Substitutions in a minibinder against an ASCH domain protein

The target is an ASCH domain-containing protein from Thermoprotei.

Target sequence: MLKRLVFKLDYAGKILSGEKVTTIRMHASVREGDIVEVYVGHARVGKALITRVVKKRLSEVSDEEARLDGFRSREELIRALGKIYGKKRVEGDPEVYIIEFKLL

Starting binder sequence: GKSETDYYVPVTVKDKNGKPQTYLAEVEVPDDPDEKADIYPTNLTGDEPPSDKMAKEIMKLTKEQLKKEGINVEFPEDQDPDDMFQAQI

Every structure and outcome here reflects a computed view of the interface, not a laboratory measurement.

Does A87D in the binder weaken its hold on the target? Yes, predicted binding is far weaker. Binder A87 sits in the C-terminal loop, resting against target I84 and Y85 and hydrogen bonding to the latter through its backbone. Aspartate probably puts a charge where a small nonpolar group fits, but the variant cannot be placed reliably, so its contacts are unknown.

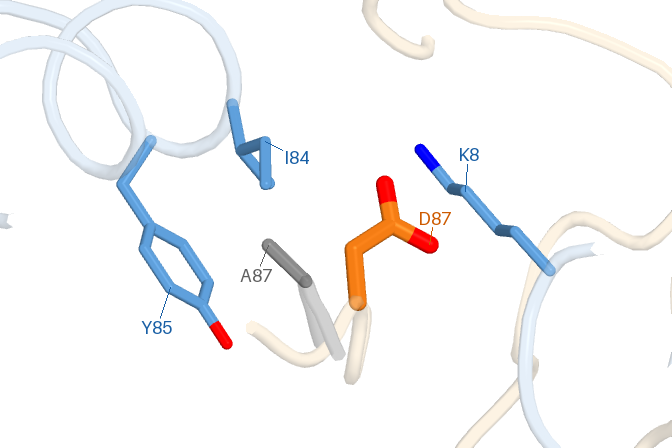
Binder A87D beside target K8, I84 and Y85, with the old side chain gray, the new one orange and target residues blue. In every panel, a dashed line is a polar contact in that particular model; the description keeps to bonds found in a majority of the models.

Does P10S help, hurt, or make no difference? It is predicted to be about neutral. Proline in the binder's first strand has no steady target contact, and serine only grazes target H42. The starting design remains the running best.

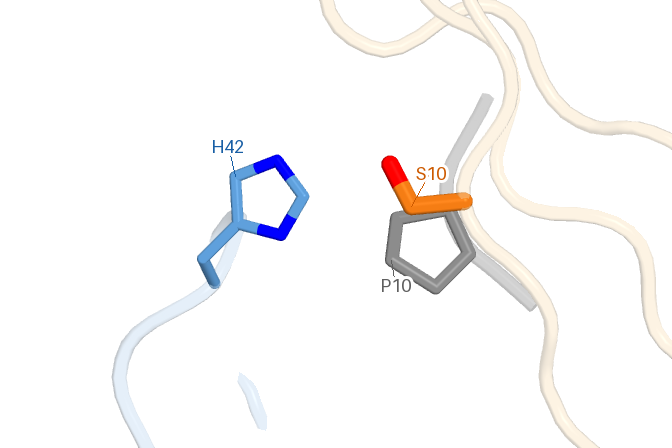
Binder P10S with target H42.

In which direction do T42Q, D82A and I89L together push binding? Upward, by prediction, and this variant becomes the running best. Binder Q42, in the third strand, brushes target V6 and R25, where threonine had no steady contact. Loop residue A82 keeps the backbone hydrogen bond to target R89. At the binder's tip, L89 retains backbone bonds to target K20, T23 and I24 and still nestles among F71, L77 and L81, but trades nonpolar contact with I84 for I24. Leucine may fit this hydrophobic pocket better, though this variant alone cannot apportion credit.

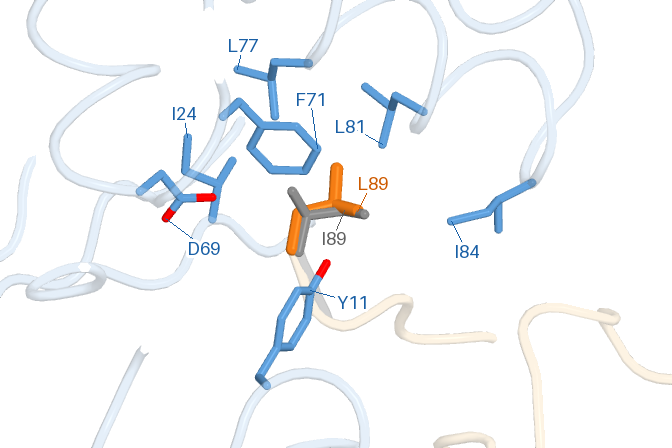
Binder I89L among target I24, F71, L77, L81 and I84.

How does Q88N alter the interaction? It leaves the modelled strength about the same. The binder's loop glutamine lies against target V6, F7 and R25 and hydrogen bonds to the K8 backbone. The shorter asparagine bonds to target R25 and the V6 backbone instead, apparently an even exchange. It is not kept.

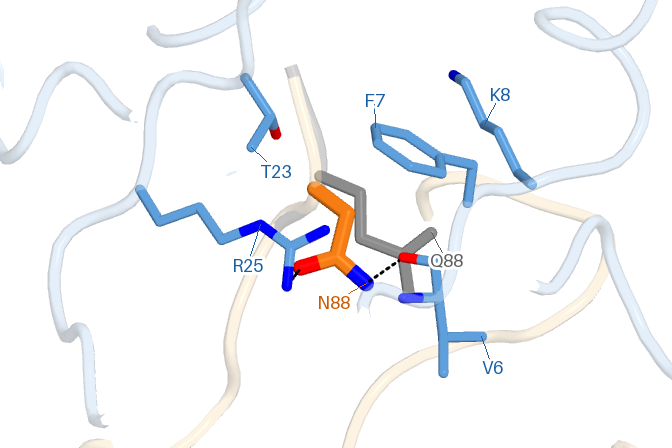
Binder Q88N with target V6, F7, K8 and R25.

Do Y40R, F85P and L89Y make this a weaker binder? Yes, far weaker in the prediction. In the running best, binder Y40 meets target H27, binder F85 covers target I84 and Y85, and binder L89 occupies the pocket. No dependable arrangement emerges for the variant. Lost aromatic contacts, a loop constrained by proline or a crowded pocket could each contribute.

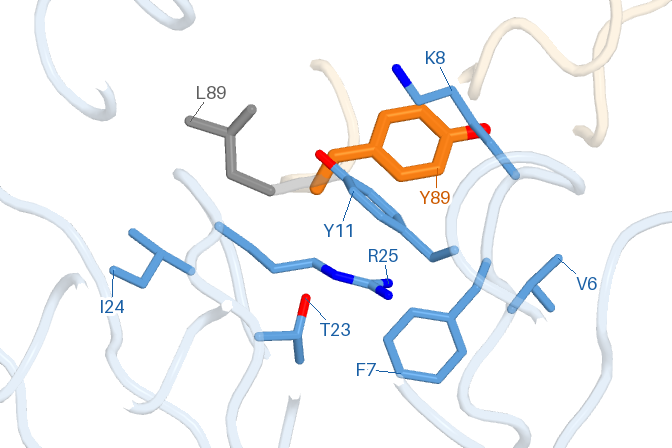
Binder L89Y, overlaid on the earlier design's pose, with target F7, Y11, T23, I24 and R25.

Is F85Y helpful, harmful or neutral? Roughly neutral, as computed. Either ring in this binder loop leans on target I84 and Y85, with the same backbone hydrogen bond. The added hydroxyl seems to offer nothing, and phenylalanine stays.

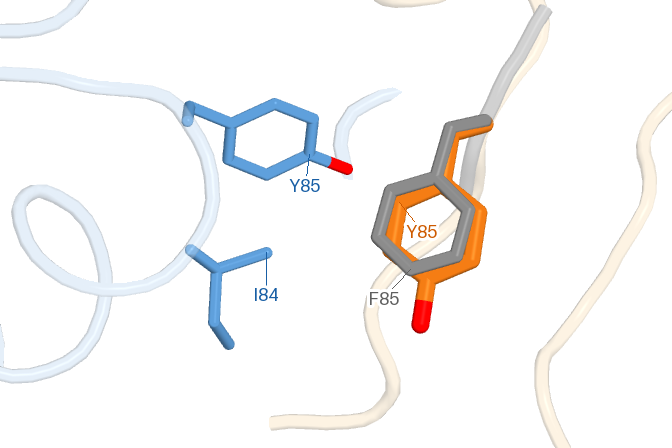
Binder F85Y beside the target's I84 and Y85.

Which way does P49M move binding? Predicted binding rises, and the substitution is carried forward. The binder's loop proline only skims target I84, whereas methionine settles against target Y85. Its long, flexible side chain plausibly covers more of this hydrophobic helix surface. A salt bridge also appears between binder D80 and target R89.

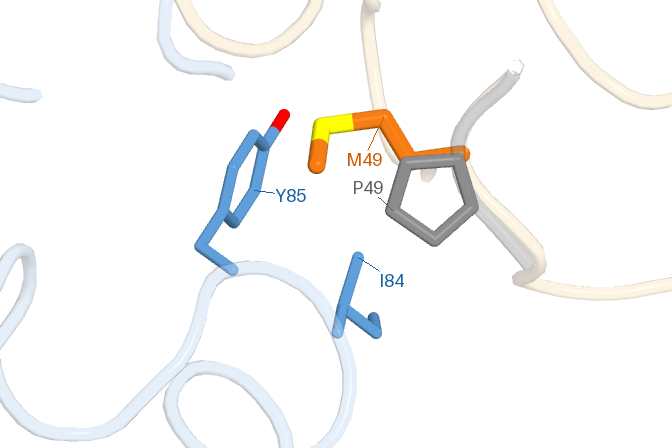
Binder P49M with target I84 and Y85.

What does D47N do to the interaction? The predicted interaction is diminished. Binder D47, in a loop, forms a salt bridge with target K8 and touches I84. Asparagine keeps the I84 contact but loses K8. Since the side chains are similar in size, the charge is probably what matters, and aspartate stays.

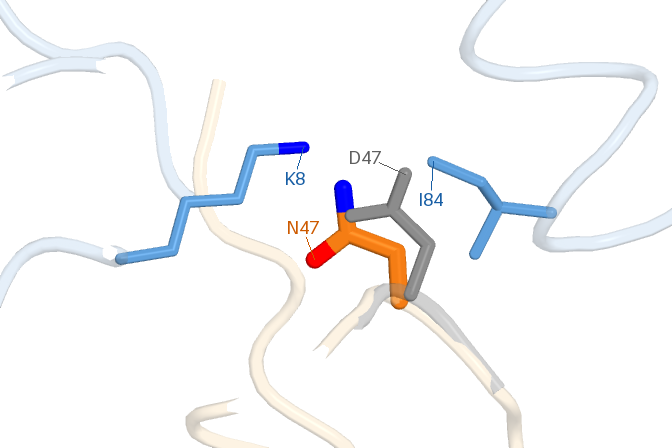
Binder D47N with target K8 and I84.

Does L24F weaken binding? No, predicted binding is essentially unchanged. Leucine and phenylalanine in the binder's second strand both lie against target V6, suggesting room for either hydrophobic shape. Contacts gained elsewhere bring no clear benefit, and leucine is retained.

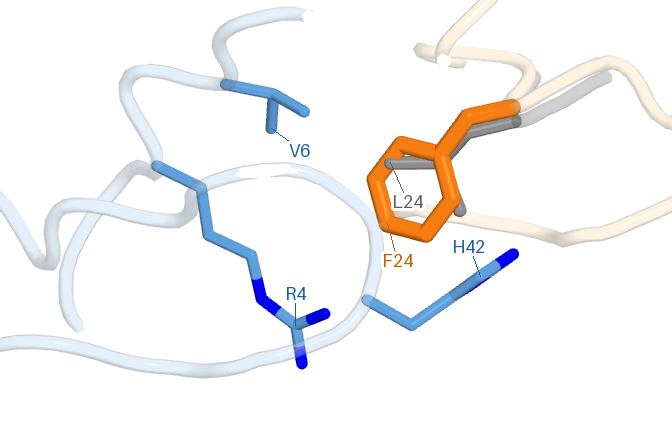
Binder L24F with target R4, V6 and H42.

Do E4Q, D6E and Y40P together help, hurt, or change nothing? They hurt predicted binding greatly. In the binder's first strand, Q4 loses the salt bridge to target K3, while E6 still touches K3 but gives up the hydrogen bond to target S29. In the third strand, P40 loses the tyrosine's contact with target H27. Binder E28 also lets go of target H27, and binder L24 of target V6. Proline lacks a backbone amide hydrogen and may distort the sheet, but its share of the damage is not isolated.

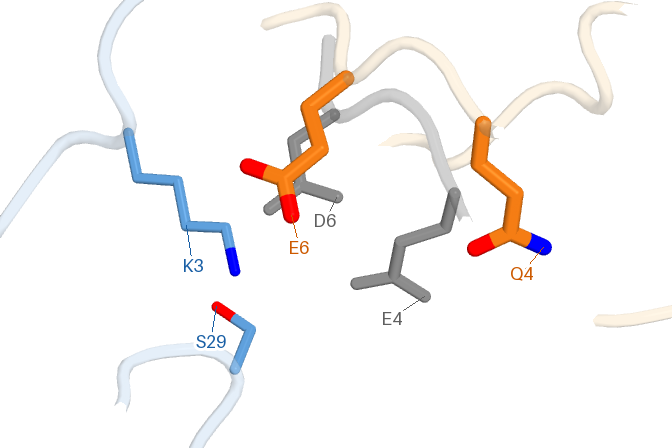
Binder D6E and E4Q with target K3 and S29.

In which direction does L89W push binding? Sharply downward, the prediction says. Tryptophan keeps leucine's backbone bonds, but loses target L77 and reaches target R25, M26 and Y85. Binder D80 and F85 lose their respective contacts with target R89 and I84. The large ring probably fits the pocket poorly and unsettles the loop, even while finding new neighbours.

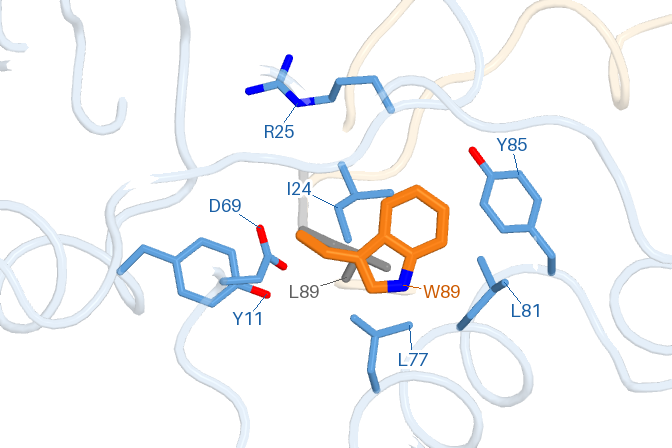
Binder L89W among target I24, R25, L77, L81 and Y85.

How does L89M alter the interaction? The computed interaction is greatly diminished. Methionine still meets target F71 and L81, but shifts from I24 and L77 toward Y11, A80 and I84. The backbone bond with target I24 disappears, as do salt bridges from binder D80 and D83 to target R89. Being hydrophobic is apparently not enough here, and leucine stays.

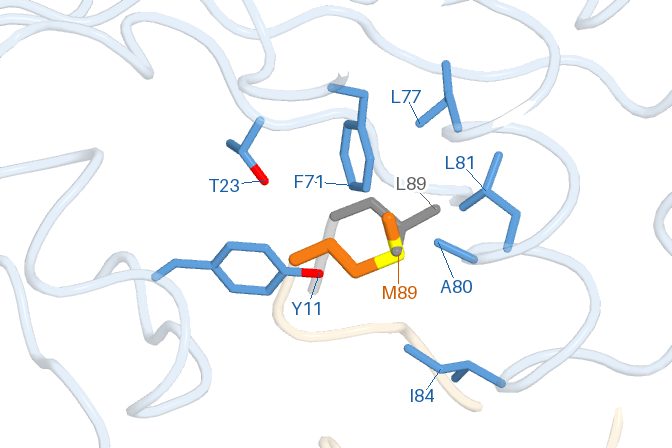
Binder L89M among target Y11, F71, L77, A80, L81 and I84.

Does N43H make this a weaker binder? No, it is predicted to be a stronger one, and it becomes the running best. Asparagine in this binder loop has no steady target contact, and histidine only just reaches target K8, which hardly explains the gain. The effect may be indirect: binder M49 now also meets target I84, and binder Q86 moves from target R25 to M26, hydrogen bonding to its backbone.

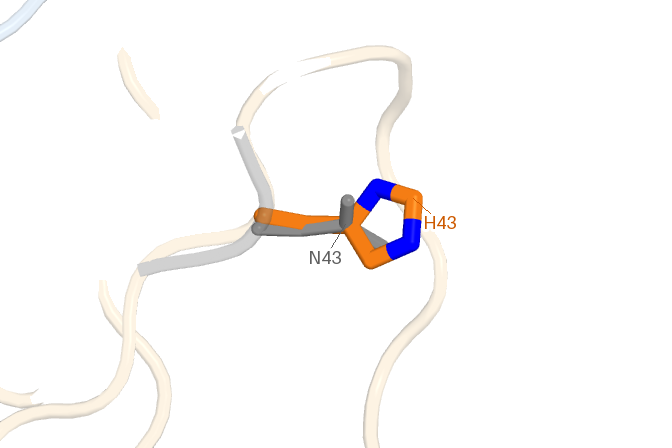
Binder N43H, with no target residue near enough to be drawn.

With binder H43 in place, does L89M help, hurt, or do neither? It hurts predicted binding severely. Methionine again leaves target I24 and L77 and loses the backbone bond to I24. Binder L44 also loses its backbone bond with target L9. The repeated pattern at the pocket suggests that an unbranched side chain seats the binder's end poorly.

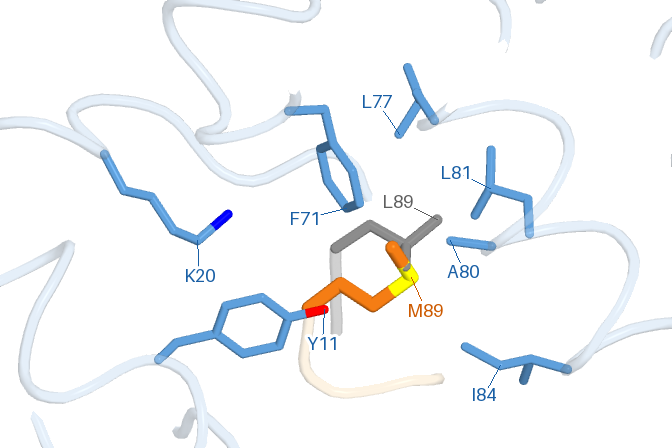
Binder L89M with target Y11, K20, F71, L77, L81 and I84.

Which way does L89I, restoring the starting residue, push binding? Downward, as modelled. Isoleucine preserves the backbone bond to target I24, but gives up side-chain contact with I24 and L77 for I84. Branching closer to the backbone seems to suit the pocket less well. This lone substitution supports a role for leucine in the earlier combined gain.

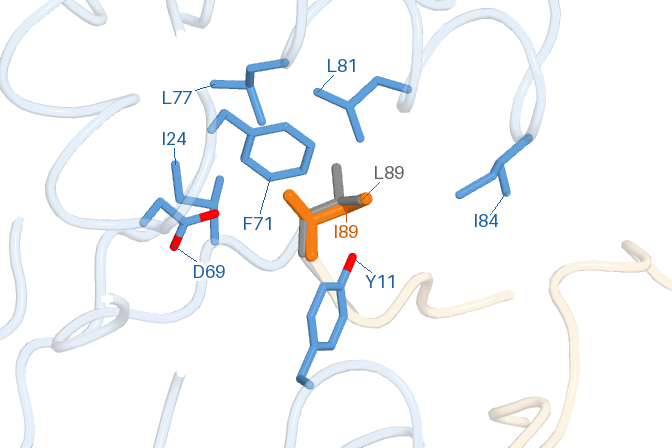
Binder L89I among target I24, F71, L77, L81 and I84.

What does P10N do to the interaction? It leaves predicted binding about where it was. Like serine, asparagine makes glancing contact with target H42 where proline had nothing steady, and it is not adopted.

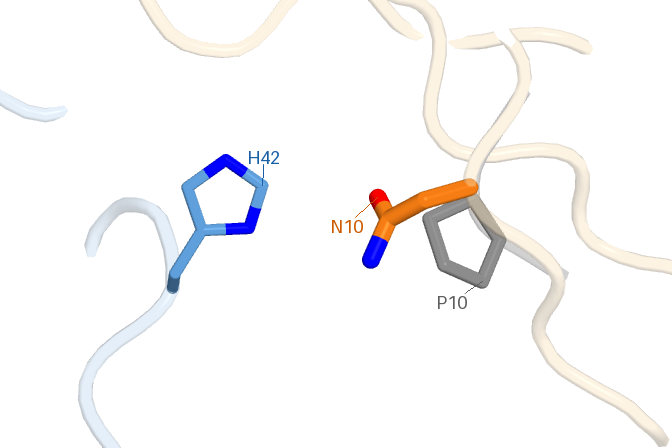
Binder P10N with target H42.

Do P10N, D47N and Q88N together weaken binding? Yes, by a large predicted margin. Binder N10 now hydrogen bonds to target H42, but binder N47 lacks the salt bridge to target K8. Binder N88 exchanges the bond to that lysine's backbone for bonds to target V6 and R25. Tried singly, on differing backgrounds, only D47N hurt, and less severely. Releasing both the side chain and backbone of target K8 may compound the cost.

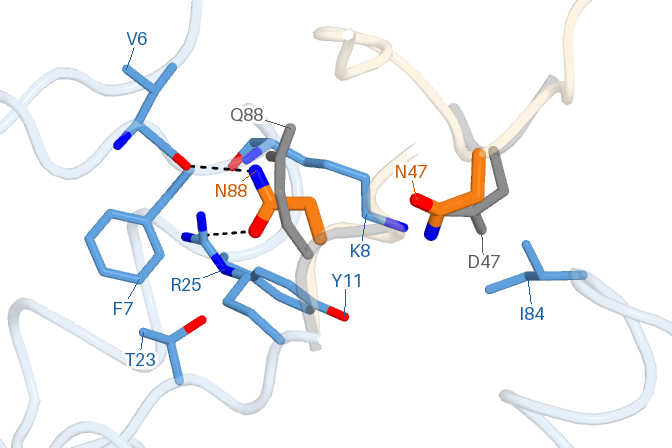
Binder Q88N and D47N with target V6, F7, K8, Y11, R25 and I84.

The best design overall carries T42Q, N43H, P49M, D82A and I89L, and is predicted to bind far better than the start.

Final binder sequence: GKSETDYYVPVTVKDKNGKPQTYLAEVEVPDDPDEKADIYPQHLTGDEMPSDKMAKEIMKLTKEQLKKEGINVEFPEDQDPADMFQAQL

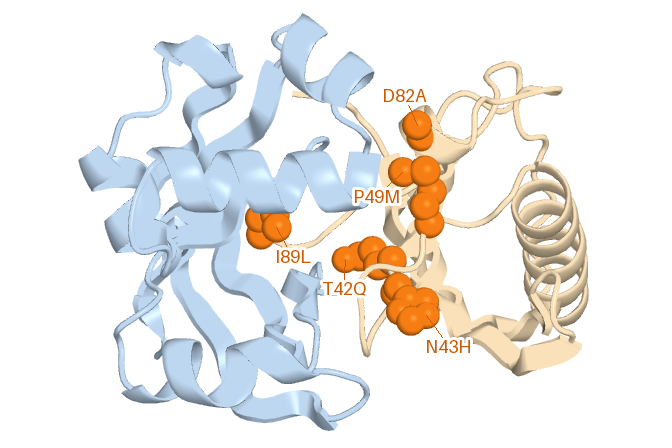
The final complex, with the target pale blue, the binder pale orange and side chains that differ from the start as orange spheres.

So what does this target want from a binder? The predictions favor leucine at binder position 89, seated among target I24, F71, L77 and L81 with its backbone bonded to I24. Isoleucine does worse, and methionine and tryptophan far worse. They favor nonpolar cover for target I84 and Y85, supplied by binder M49, a small A87 and an aromatic ring at 85. They also favor a negative charge at binder position 47, facing target K8, and histidine at 43, for less clear reasons.

In the modelled complex, binder Q86 and Q88 hydrogen bond to the target backbone, acidic side chains meet target K3 and R89, and binder Y40 and E28 hold target H27. Binder positions 10, 24, 85 and 88 tolerate the single substitutions tried, without gain. The predictions argue against aspartate at 87, against combining asparagines at 10, 47 and 88, and against the combinations that put proline at 40 or 85.